A nanobody against a YkuD domain-containing protein

The starting design was a nanobody of 117 residues that sat against a loop and strand of a YkuD domain-containing protein and reached toward nearby helices. Every structure and effect on binding here was computed from predictions of the interface, not measured.

The target: MNKELFNKASKADFSKILINKGYAYFTKGKYNLNIIGIRNSGNNVTNKFDDVIVLEYIDMYGIKSRNIFAATTDPGITSMTKPVSYKGCAILVPGQYRSAWKLGYHKGKYEAIVQYKPVKVYRDNNKDAVYDFNPKTIEEGTFGINIHKAGKHSTQVDNWSAGCQVLANKEDFDTLMKLAHRQISQGYGKLFTYTLINEEDL

The starting nanobody: QLQLVESGGGLVQAGGSLRLSCTASGSNYDMGWFRQGPGKEREFVAYIRWSDGTTYYADSVKGRFTISRDNAKNTLYLQMNSLKSEDTAVYYCAARQLVYWRQKYVWGKGTRVTVSS

The two are predicted to dock like this:
Amino acid sequence: MNKELFNKASKADFSKILINKGYAYFTKGKYNLNIIGIRNSGNNVTNKFDDVIVLEYIDMYGIKSRNIFAATTDPGITSMTKPVSYKGCAILVPGQYRSAWKLGYHKGKYEAIVQYKPVKVYRDNNKDAVYDFNPKTIEEGTFGINIHKAGKHSTQVDNWSAGCQVLANKEDFDTLMKLAHRQISQGYGKLFTYTLINEEDL
Amino acid sequence: QLQLVESGGGLVQAGGSLRLSCTASGSNYDMGWFRQGPGKEREFVAYIRWSDGTTYYADSVKGRFTISRDNAKNTLYLQMNSLKSEDTAVYYCAARQLVYWRQKYVWGKGTRVTVSS
């Protein structure tokens, strides 16, 4: 767990941060979710869940609620050194991807928040343990970049992420999925916006 | 374990005033007042943020109710003025704790306020 990043995320004003970057921040209605990934500052593959996903929404009482989940927003060491694609790993480009995810099934095995619309990725093809965020490699498309979970009590990313946004903890993922269903039942849409920012943006 | 104890409820005539108190066994929590009227769901009344003291009010109580906090006494207050019959409810003090990086409510036992015409 990246305690420094968790502490920064617990104190941040995400509405101000997102608006200052020209992104939407959803404030209307209850359980209209803001799902925000925060990529830590390092360029080296740590093979750990060193990032966070923040979930913010207005709760049943009309009060803002914040949850902070341990996650990775980057590929693991196995995917970086032995990528499946000859183009290298797909690494999600920071940005806001409006309504680009939906409920679906990860690898046909369990319900998750799956990519629905094209997104932008860097392609890292140097096959080392250093992330390459080269803007000239950016490509837009559908790459199966999902928001899903690792195995129970996993502390290592390894092959859990080949570019997906992965929660380290099953209970955290179950919380996210419950709230995703709550957004739908409250009438605020069946599509989900995901915003990825860097730790430096905090 | 955080404990919240409300006091100050009672019977009051419409147009009157009451002041509710809530003593907390700890500090550094966002805190608020909620209420549950007969046959109704619990609803938000007022809220104060620990970090900067910013206050929030339900539309139904704006201009009539004032939330405040005495940090030295770990005590939350709700000043209720111009009371109406629809303000009749059990009033609950609440705090929000960050438990395993999730926001959770801790509730007091409540104090009854009855506004008679």
């Amino acid at each position: 767990m990246n305690k420094e990043l968790f502490n920064k995320a617990s104190k941040a004003d995400f509405s101000k941060i997102l608006i200052n970057k020209g992104y939407a921040y959803f404030t209307k209605g209850k359980y209209n979710l803001n799902i925000i990934g925060i990529r830590n500052s390092g360029n080296n593959v740590t093979n750990k869940f060193d990032d966070v996903i923040v979930l913010e929404y207005i709760d049943m009482y009309g009060i803002k609620s914040r949850n902070i989940f341990a996650a990775t927003t980057d590929p693991g060491i196995t995917s970086m050194t032995k990528p499946v694609s000859y183009k290298g790993c797909a690494i999600l480009v920071p940005g806001q991807y409006r309504s680009a995810w939906k409920l679906g099934y990860h690898k046909g095995k369990y319900e998750a928040i799956v990519q629905y619309k094209p997104v932008k990725v860097y392609r890292d093809n140097n096959k080392d343990a250093v992330y390459d965020f080269n803007p000239k490699t950016i490509e837009e498309g559908t790459f199966g970049i999902n928001i899903h979970k690792a195995g129970k009590h996993s502390t290592q990313v390894d092959n859990w992420s080949a570019g997906c946004q992965v929660l380290a903890n099953k209970e955290d993922f179950d919380t996210l999925m419950k709230l995703a269903h709550r957004q739908i039942s409250q009438g605020y849409g069946k599509l989900f916006t995901y915003t990825l920012i860097n730790e430096e943006d905090l | 374990q955080l404990q919240l104890v409300e006091s100050g409820g009672g019977l009051v005539q419409a147009g009157g005033s009451l002041r509710l108190s809530c003593t907390a066994s700890g500090s550094n929590y966002d805190m608020g007042w909620f209420r549950q009227g007969p046959g109704k769901e619990r609803e938000f009344v007022a809220y104060i943020r620990w970090s900067d003291g910013t206050t929030y009010y339900a539309d139904s109580v704006k201009g009539r109710f004032t939330i405040s906090r005495d940090n030295a006494k770990n005590t939350l207050y709700l000043q209720m003025n111009s009371l109406k019959s629809e303000d009749t409810a059990v009033y609950y003090c609440a705090a929000r704790q960050l438990v395993y990086w999730r926001q959770k409510y801790v509730w007091g036992k409540g104090t009854r306020v009855t506004v008679s015409s």

Numbering is sequential along each chain, not by an antibody scheme. The binder's Phe34, Arg42, Phe44, Tyr47, Tyr105 and Trp107 gathered around target Tyr61 and Ile63. Farther along, binder Trp101 lay against target Phe6, Ser10 and Ile68, and binder Arg102 paired with target Asp172. Each mutant was built on the best binder so far, the incumbent, and compared with it.

The first mutation, Arg96→Lys, replaced a side chain that hydrogen-bonded to the backbone of target Lys64. The mutant scored below the starting design. It could not be placed reliably, which suggested that positive charge alone was not what this position needed.

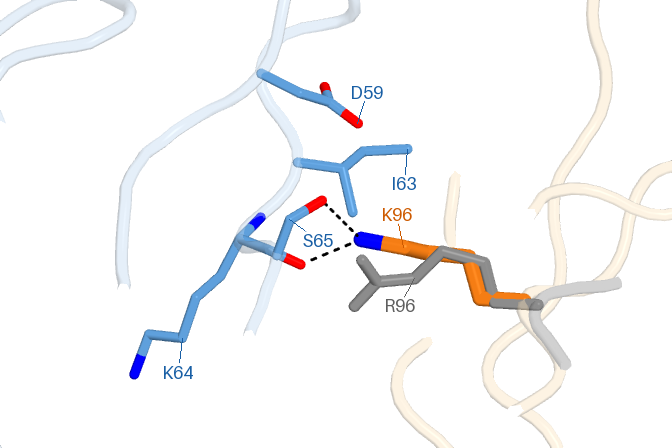
Arg96→Lys near target Ile63 and Lys64, with the old side chain gray, the new one orange and target residues blue. Here and below, any dashes link polar atoms that lie close in one sampled model; some don't hold up in repeat predictions, and the text doesn't count them.

Arg102→Glu reversed the charge of a residue that rested on target Asn67 and formed the salt bridge to Asp172. Predicted affinity fell sharply. No dependable pose emerged, plausibly because the glutamate would be repelled by target Glu171 and Asp172.

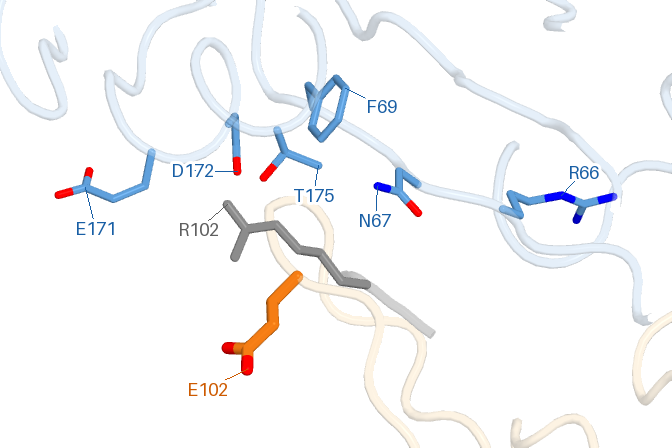
Arg102→Glu near target Asn67, Glu171 and Asp172.

Leu98→Met changed a residue with no consistent target contact. It was predicted to strengthen binding, and the mutant became the incumbent. Methionine only grazed target Arg66, but binder Trp101 now reached target Asn7, and binder Gln103 paired its backbone with that of Arg66. The benefit may have come indirectly, from how the binder's loop settled.

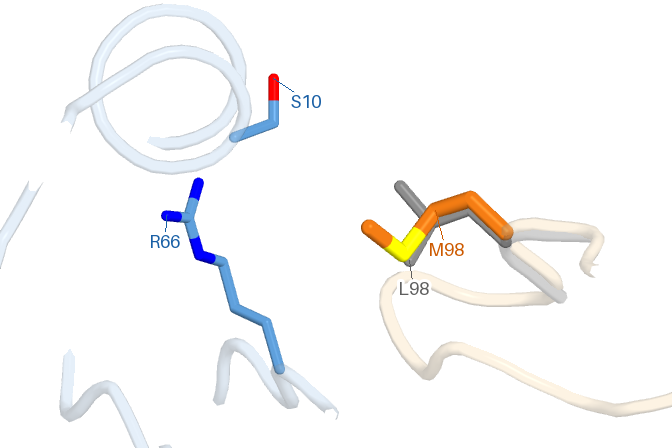
Leu98→Met near target Ser10 and Arg66.

Tyr105→His altered a ring that lay against target Asp59 and Tyr61 and hydrogen-bonded to the aspartate. This mutant scored far below the incumbent, and its placement was uncertain. Histidine can donate a hydrogen bond, but it probably lacked tyrosine's reach.

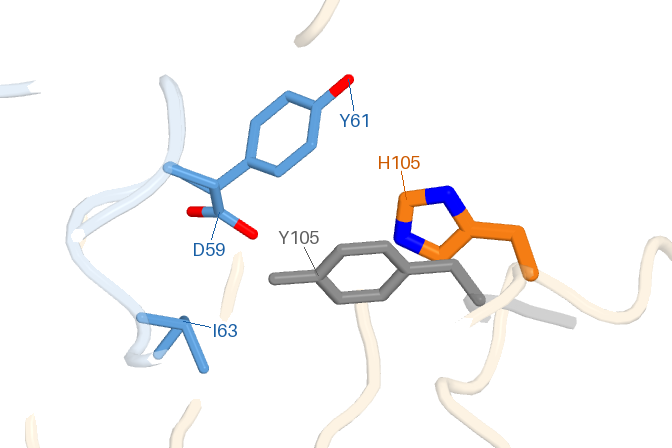
Tyr105→His near target Asp59, Tyr61 and Ile63.

Tyr47→Asn exchanged a framework residue that leaned on target Ile63. The mutant was predicted to bind much worse. There was no trustworthy pose to inspect, though a small polar amide would presumably cover that hydrophobic side chain poorly.

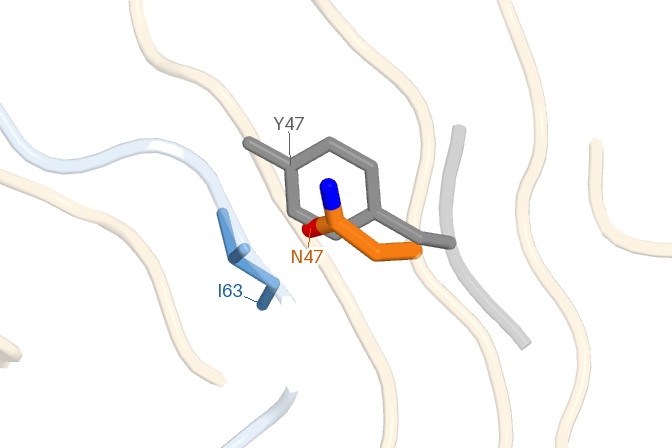
Tyr47→Asn near target Ile63.

Tyr105→Asp put an acid in place of the ring touching target Asp59 and Tyr61. Predicted affinity dropped steeply, and the complex could not be modelled with confidence. A likely cost was setting one carboxylate beside another while also giving up aromatic packing.

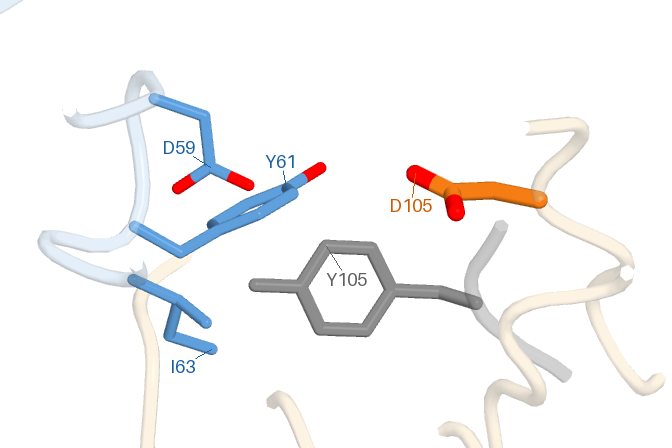
Tyr105→Asp near target Asp59, Tyr61 and Ile63.

Arg96→Ile swapped the arginine bonded to the backbone of target Lys64 for a branched hydrocarbon. The mutant scored above the incumbent and took its place, carrying Met98 along. Ile96 packed against target Ile63, while binder Gln103 took over the bond to the Lys64 backbone and met target Ser65. Isoleucine seemed to extend the hydrophobic patch while leaving room for glutamine to do the polar work.

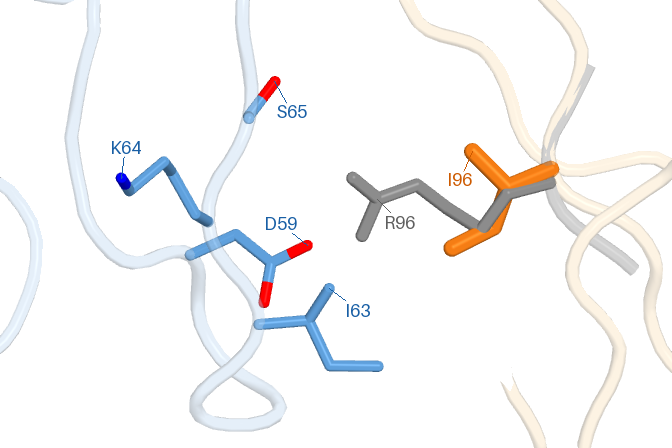
Arg96→Ile near target Ile63, Lys64 and Ser65.

Ile96→Val trimmed one carbon from the side chain now touching target Ile63. This was predicted to weaken binding greatly. Valine kept no lasting contact with the target, so it was apparently too short to span the gap.

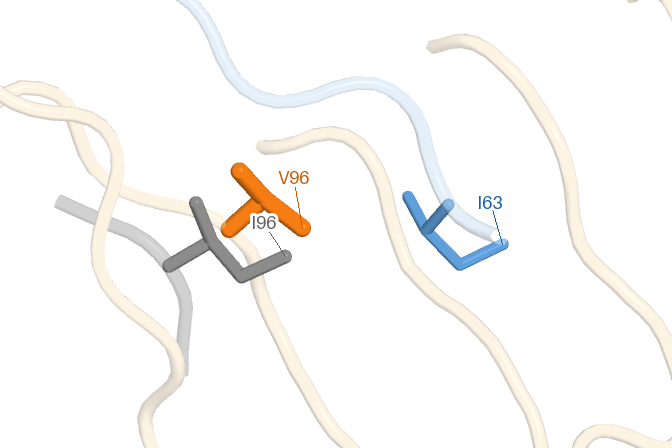
Ile96→Val near target Ile63.

Tyr105→Phe removed the hydroxyl from a residue that hydrogen-bonded to target Asp59 and packed against Asp59, Tyr61 and now Ile63. The score landed far below the incumbent's, with no reliable pose. Because the ring remained, this pointed to the hydroxyl and its bond to Asp59 as important in their own right.

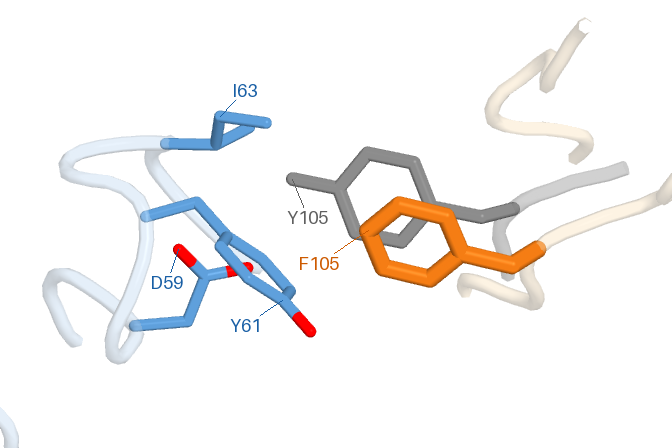
Tyr105→Phe near target Asp59, Tyr61 and Ile63.

Ile96→Trp + Arg102→Ser changed both the isoleucine on target Ile63 and the arginine that bridged to target Asp172 and touched Asn67, Phe69 and Glu171. Predicted affinity fell a long way. Tryptophan still met Ile63 and serine hydrogen-bonded to Asn67, but the salt bridge was gone. Binder Phe44 also left target Tyr61, and binder Gln103 lost a bond to the backbone of target Arg66. Added bulk, lost charge or both could have been responsible.

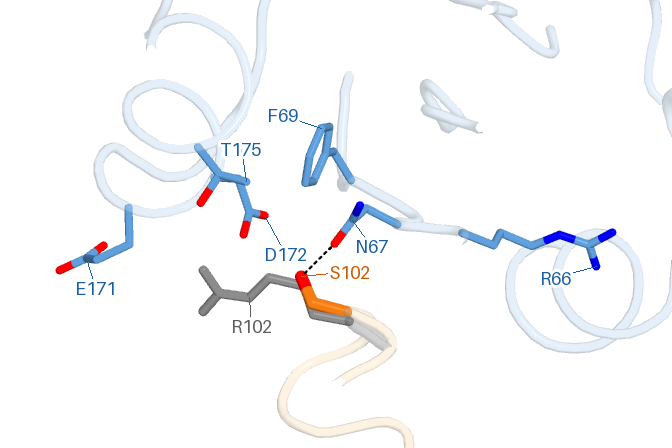
Arg102→Ser near target Asn67, Phe69, Glu171 and Asp172.

Gln103→Tyr replaced an amide that rested on target Ser65 and hydrogen-bonded to the backbones of Lys64 and Arg66. The mutant was predicted to bind far worse. Tyrosine lay along the same residues and kept the main-chain pairing with Arg66, but the side-chain hydrogen bonds disappeared. Extra packing seemed a poor substitute for them.

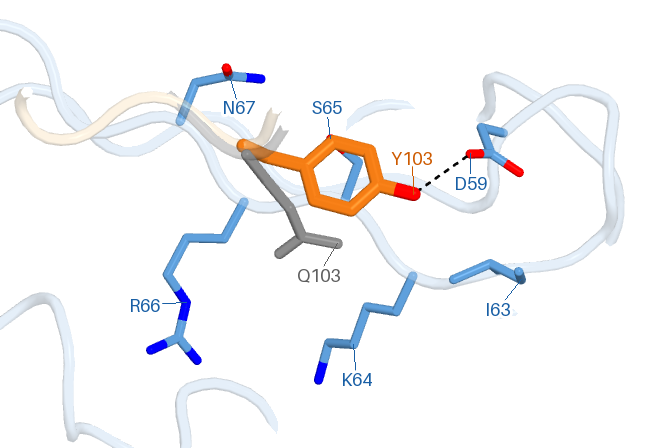
Gln103→Tyr near target Lys64, Ser65 and Arg66.

Ile96→Ser made the residue against target Ile63 small and polar. It scored far below the incumbent. Serine merely brushed target Ile63 and Lys64, binder Gln103 lost its side-chain bonds to the strand, and binder Arg42 parted from target Tyr61. Isoleucine may therefore have supported the surrounding contacts as well as making its own.

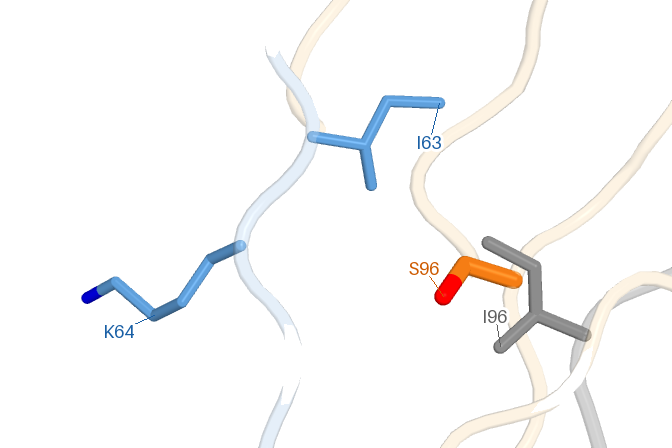
Ile96→Ser near target Ile63 and Lys64.

Ile96→Phe offered target Ile63 an aromatic neighbor in place of a branched one. Binding was predicted to weaken substantially. Despite its size, phenylalanine found no stable target contact, which suggested that shape mattered here as well as hydrophobicity.

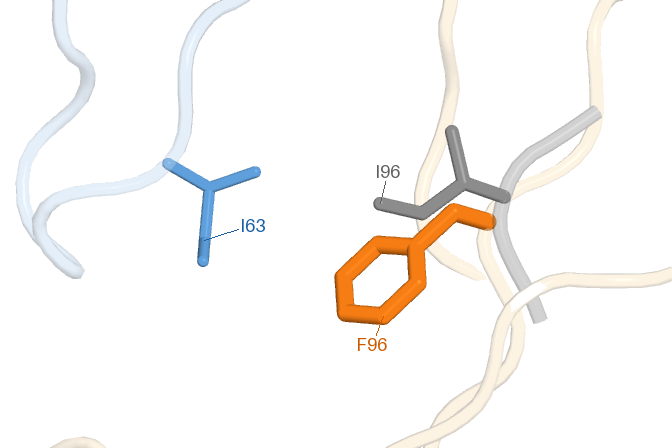
Ile96→Phe near target Ile63.

Arg102→Tyr + Tyr105→Phe changed the partners of target Asp172 and Asp59, respectively. The pair scored far below the incumbent and gave no convincing pose. Phe105 had already been very costly alone, so the share due to Tyr102 could not be judged.

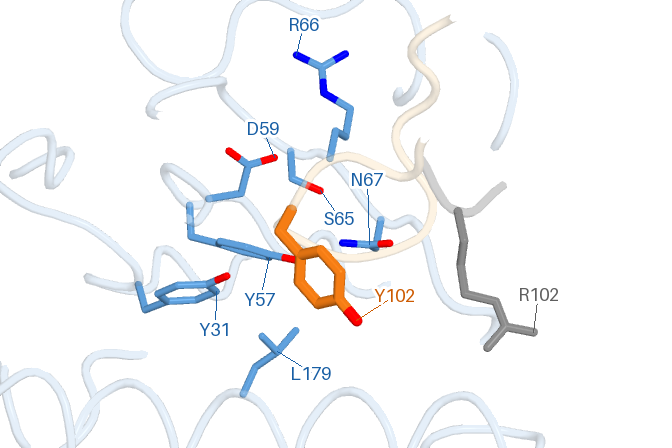
Arg102→Tyr, laid onto the incumbent's pose, near target Ser65, Arg66 and Asn67.

Gln103→Glu turned the amide bonded to the backbones of target Lys64 and Arg66 into an acid of nearly the same shape. Predicted affinity fell heavily, and the binder's position was left in doubt. Charged glutamate cannot donate a hydrogen bond to a backbone carbonyl, which probably explained much of the loss.

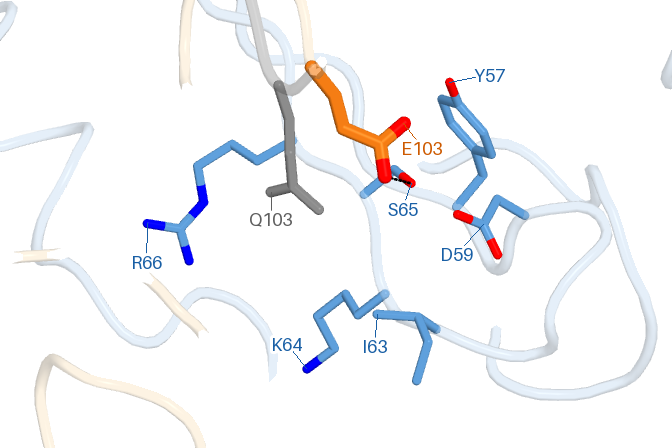
Gln103→Glu near target Asp59, Lys64 and Arg66.

Gln97→Val + Tyr100→Asn altered two loop residues, neither in regular contact with the target. The mutant was predicted to bind better and became the incumbent, retaining Ile96 and Met98. Neither new residue engaged the target consistently, and binder Tyr47 came away from target Ile63. The contacts did not explain the gain, and neither mutation could be credited alone.

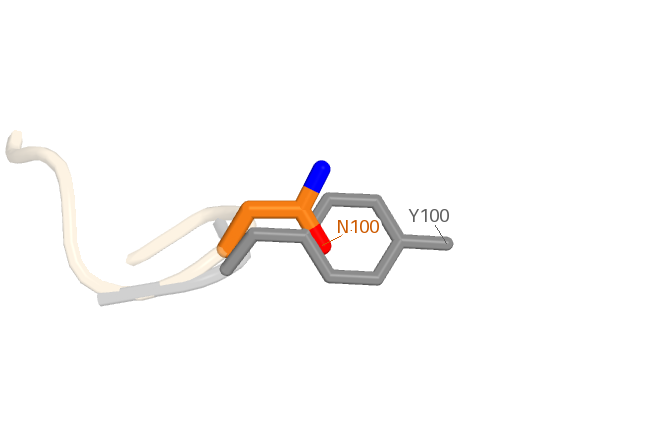
Tyr100→Asn, with no target residue close enough to be drawn.

Gln103→Lys + Tyr105→Met replaced the glutamine bonded along target Lys64 to Asn67 and the tyrosine that engaged target Asp59, Tyr61 and Ile63. Together they were predicted to weaken binding severely. No pose could be trusted. Losing the amide and the hydroxyl probably removed useful hydrogen bonds, although the two effects could not be separated.

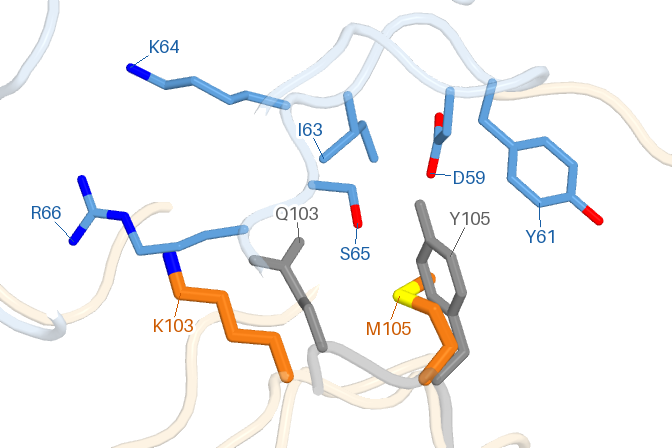
Gln103→Lys + Tyr105→Met, laid onto the incumbent's pose, near target Asp59, Tyr61, Lys64 and Arg66.

Trp101→Met exchanged a broad ring system that by then touched target Met1, Phe6, Asn7, Ser10 and Ile68. The mutant scored far below the incumbent. Methionine kept only Phe6 and Ile68, including the backbone pairing with the latter. Binder Tyr47 returned to target Ile63, but binder Gln103 lost its backbone bond to target Asn67. A slender chain apparently could not cover the helix as the indole had.

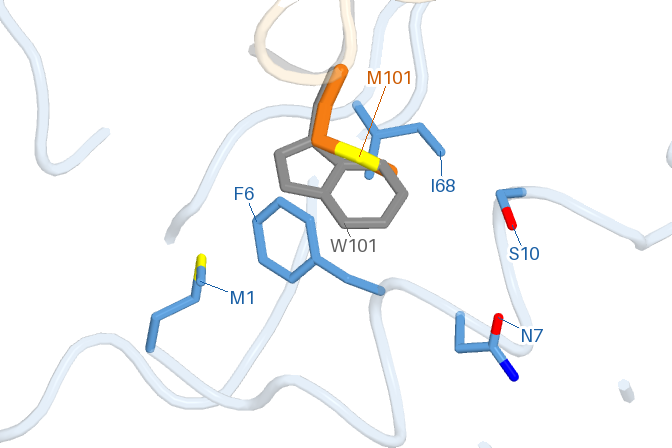
Trp101→Met near target Met1, Phe6, Asn7, Ser10 and Ile68.

The best design overall carried Arg96→Ile + Gln97→Val + Leu98→Met + Tyr100→Asn. It scored far above the starting design, and its interface was predicted with confidence.

Its sequence: QLQLVESGGGLVQAGGSLRLSCTASGSNYDMGWFRQGPGKEREFVAYIRWSDGTTYYADSVKGRFTISRDNAKNTLYLQMNSLKSEDTAVYYCAAIVMVNWRQKYVWGKGTRVTVSS

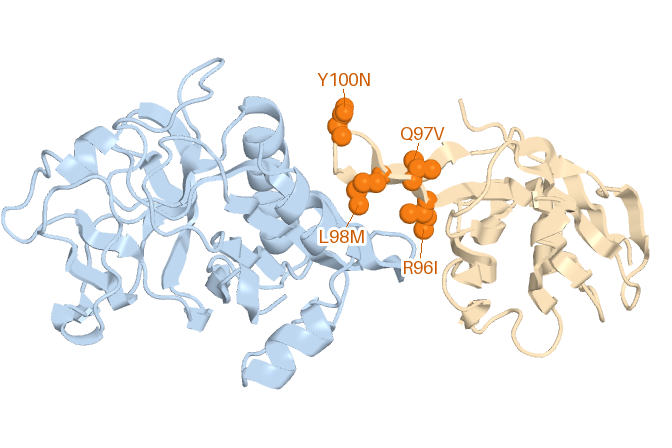
The whole final complex, with the target pale blue, the binder pale orange and side chains that differ from the start as orange spheres.

Taken together, the predictions favored a binder that surrounded target Tyr61 and Ile63 with a largely aromatic surface, made of Phe34, Arg42, Phe44, Tyr105 and Trp107, with isoleucine fitted in at position 96. They favored tyrosine at 105 for its bond to target Asp59, glutamine at 103 for the backbone of the target strand, tryptophan at 101 for the surface around target Phe6 and Ile68, and arginine at 102 for target Asp172. Binder Met98 and the pair Val97 and Asn100 were preferred despite making little or no direct contact.

The predictions disfavored acids at binder positions 102, 103 and 105, smaller or aromatic replacements for Ile96, and asparagine at 47. They also went against seemingly mild swaps that gave up the hydroxyl of Tyr105, the amide of Gln103 or the breadth of Trp101.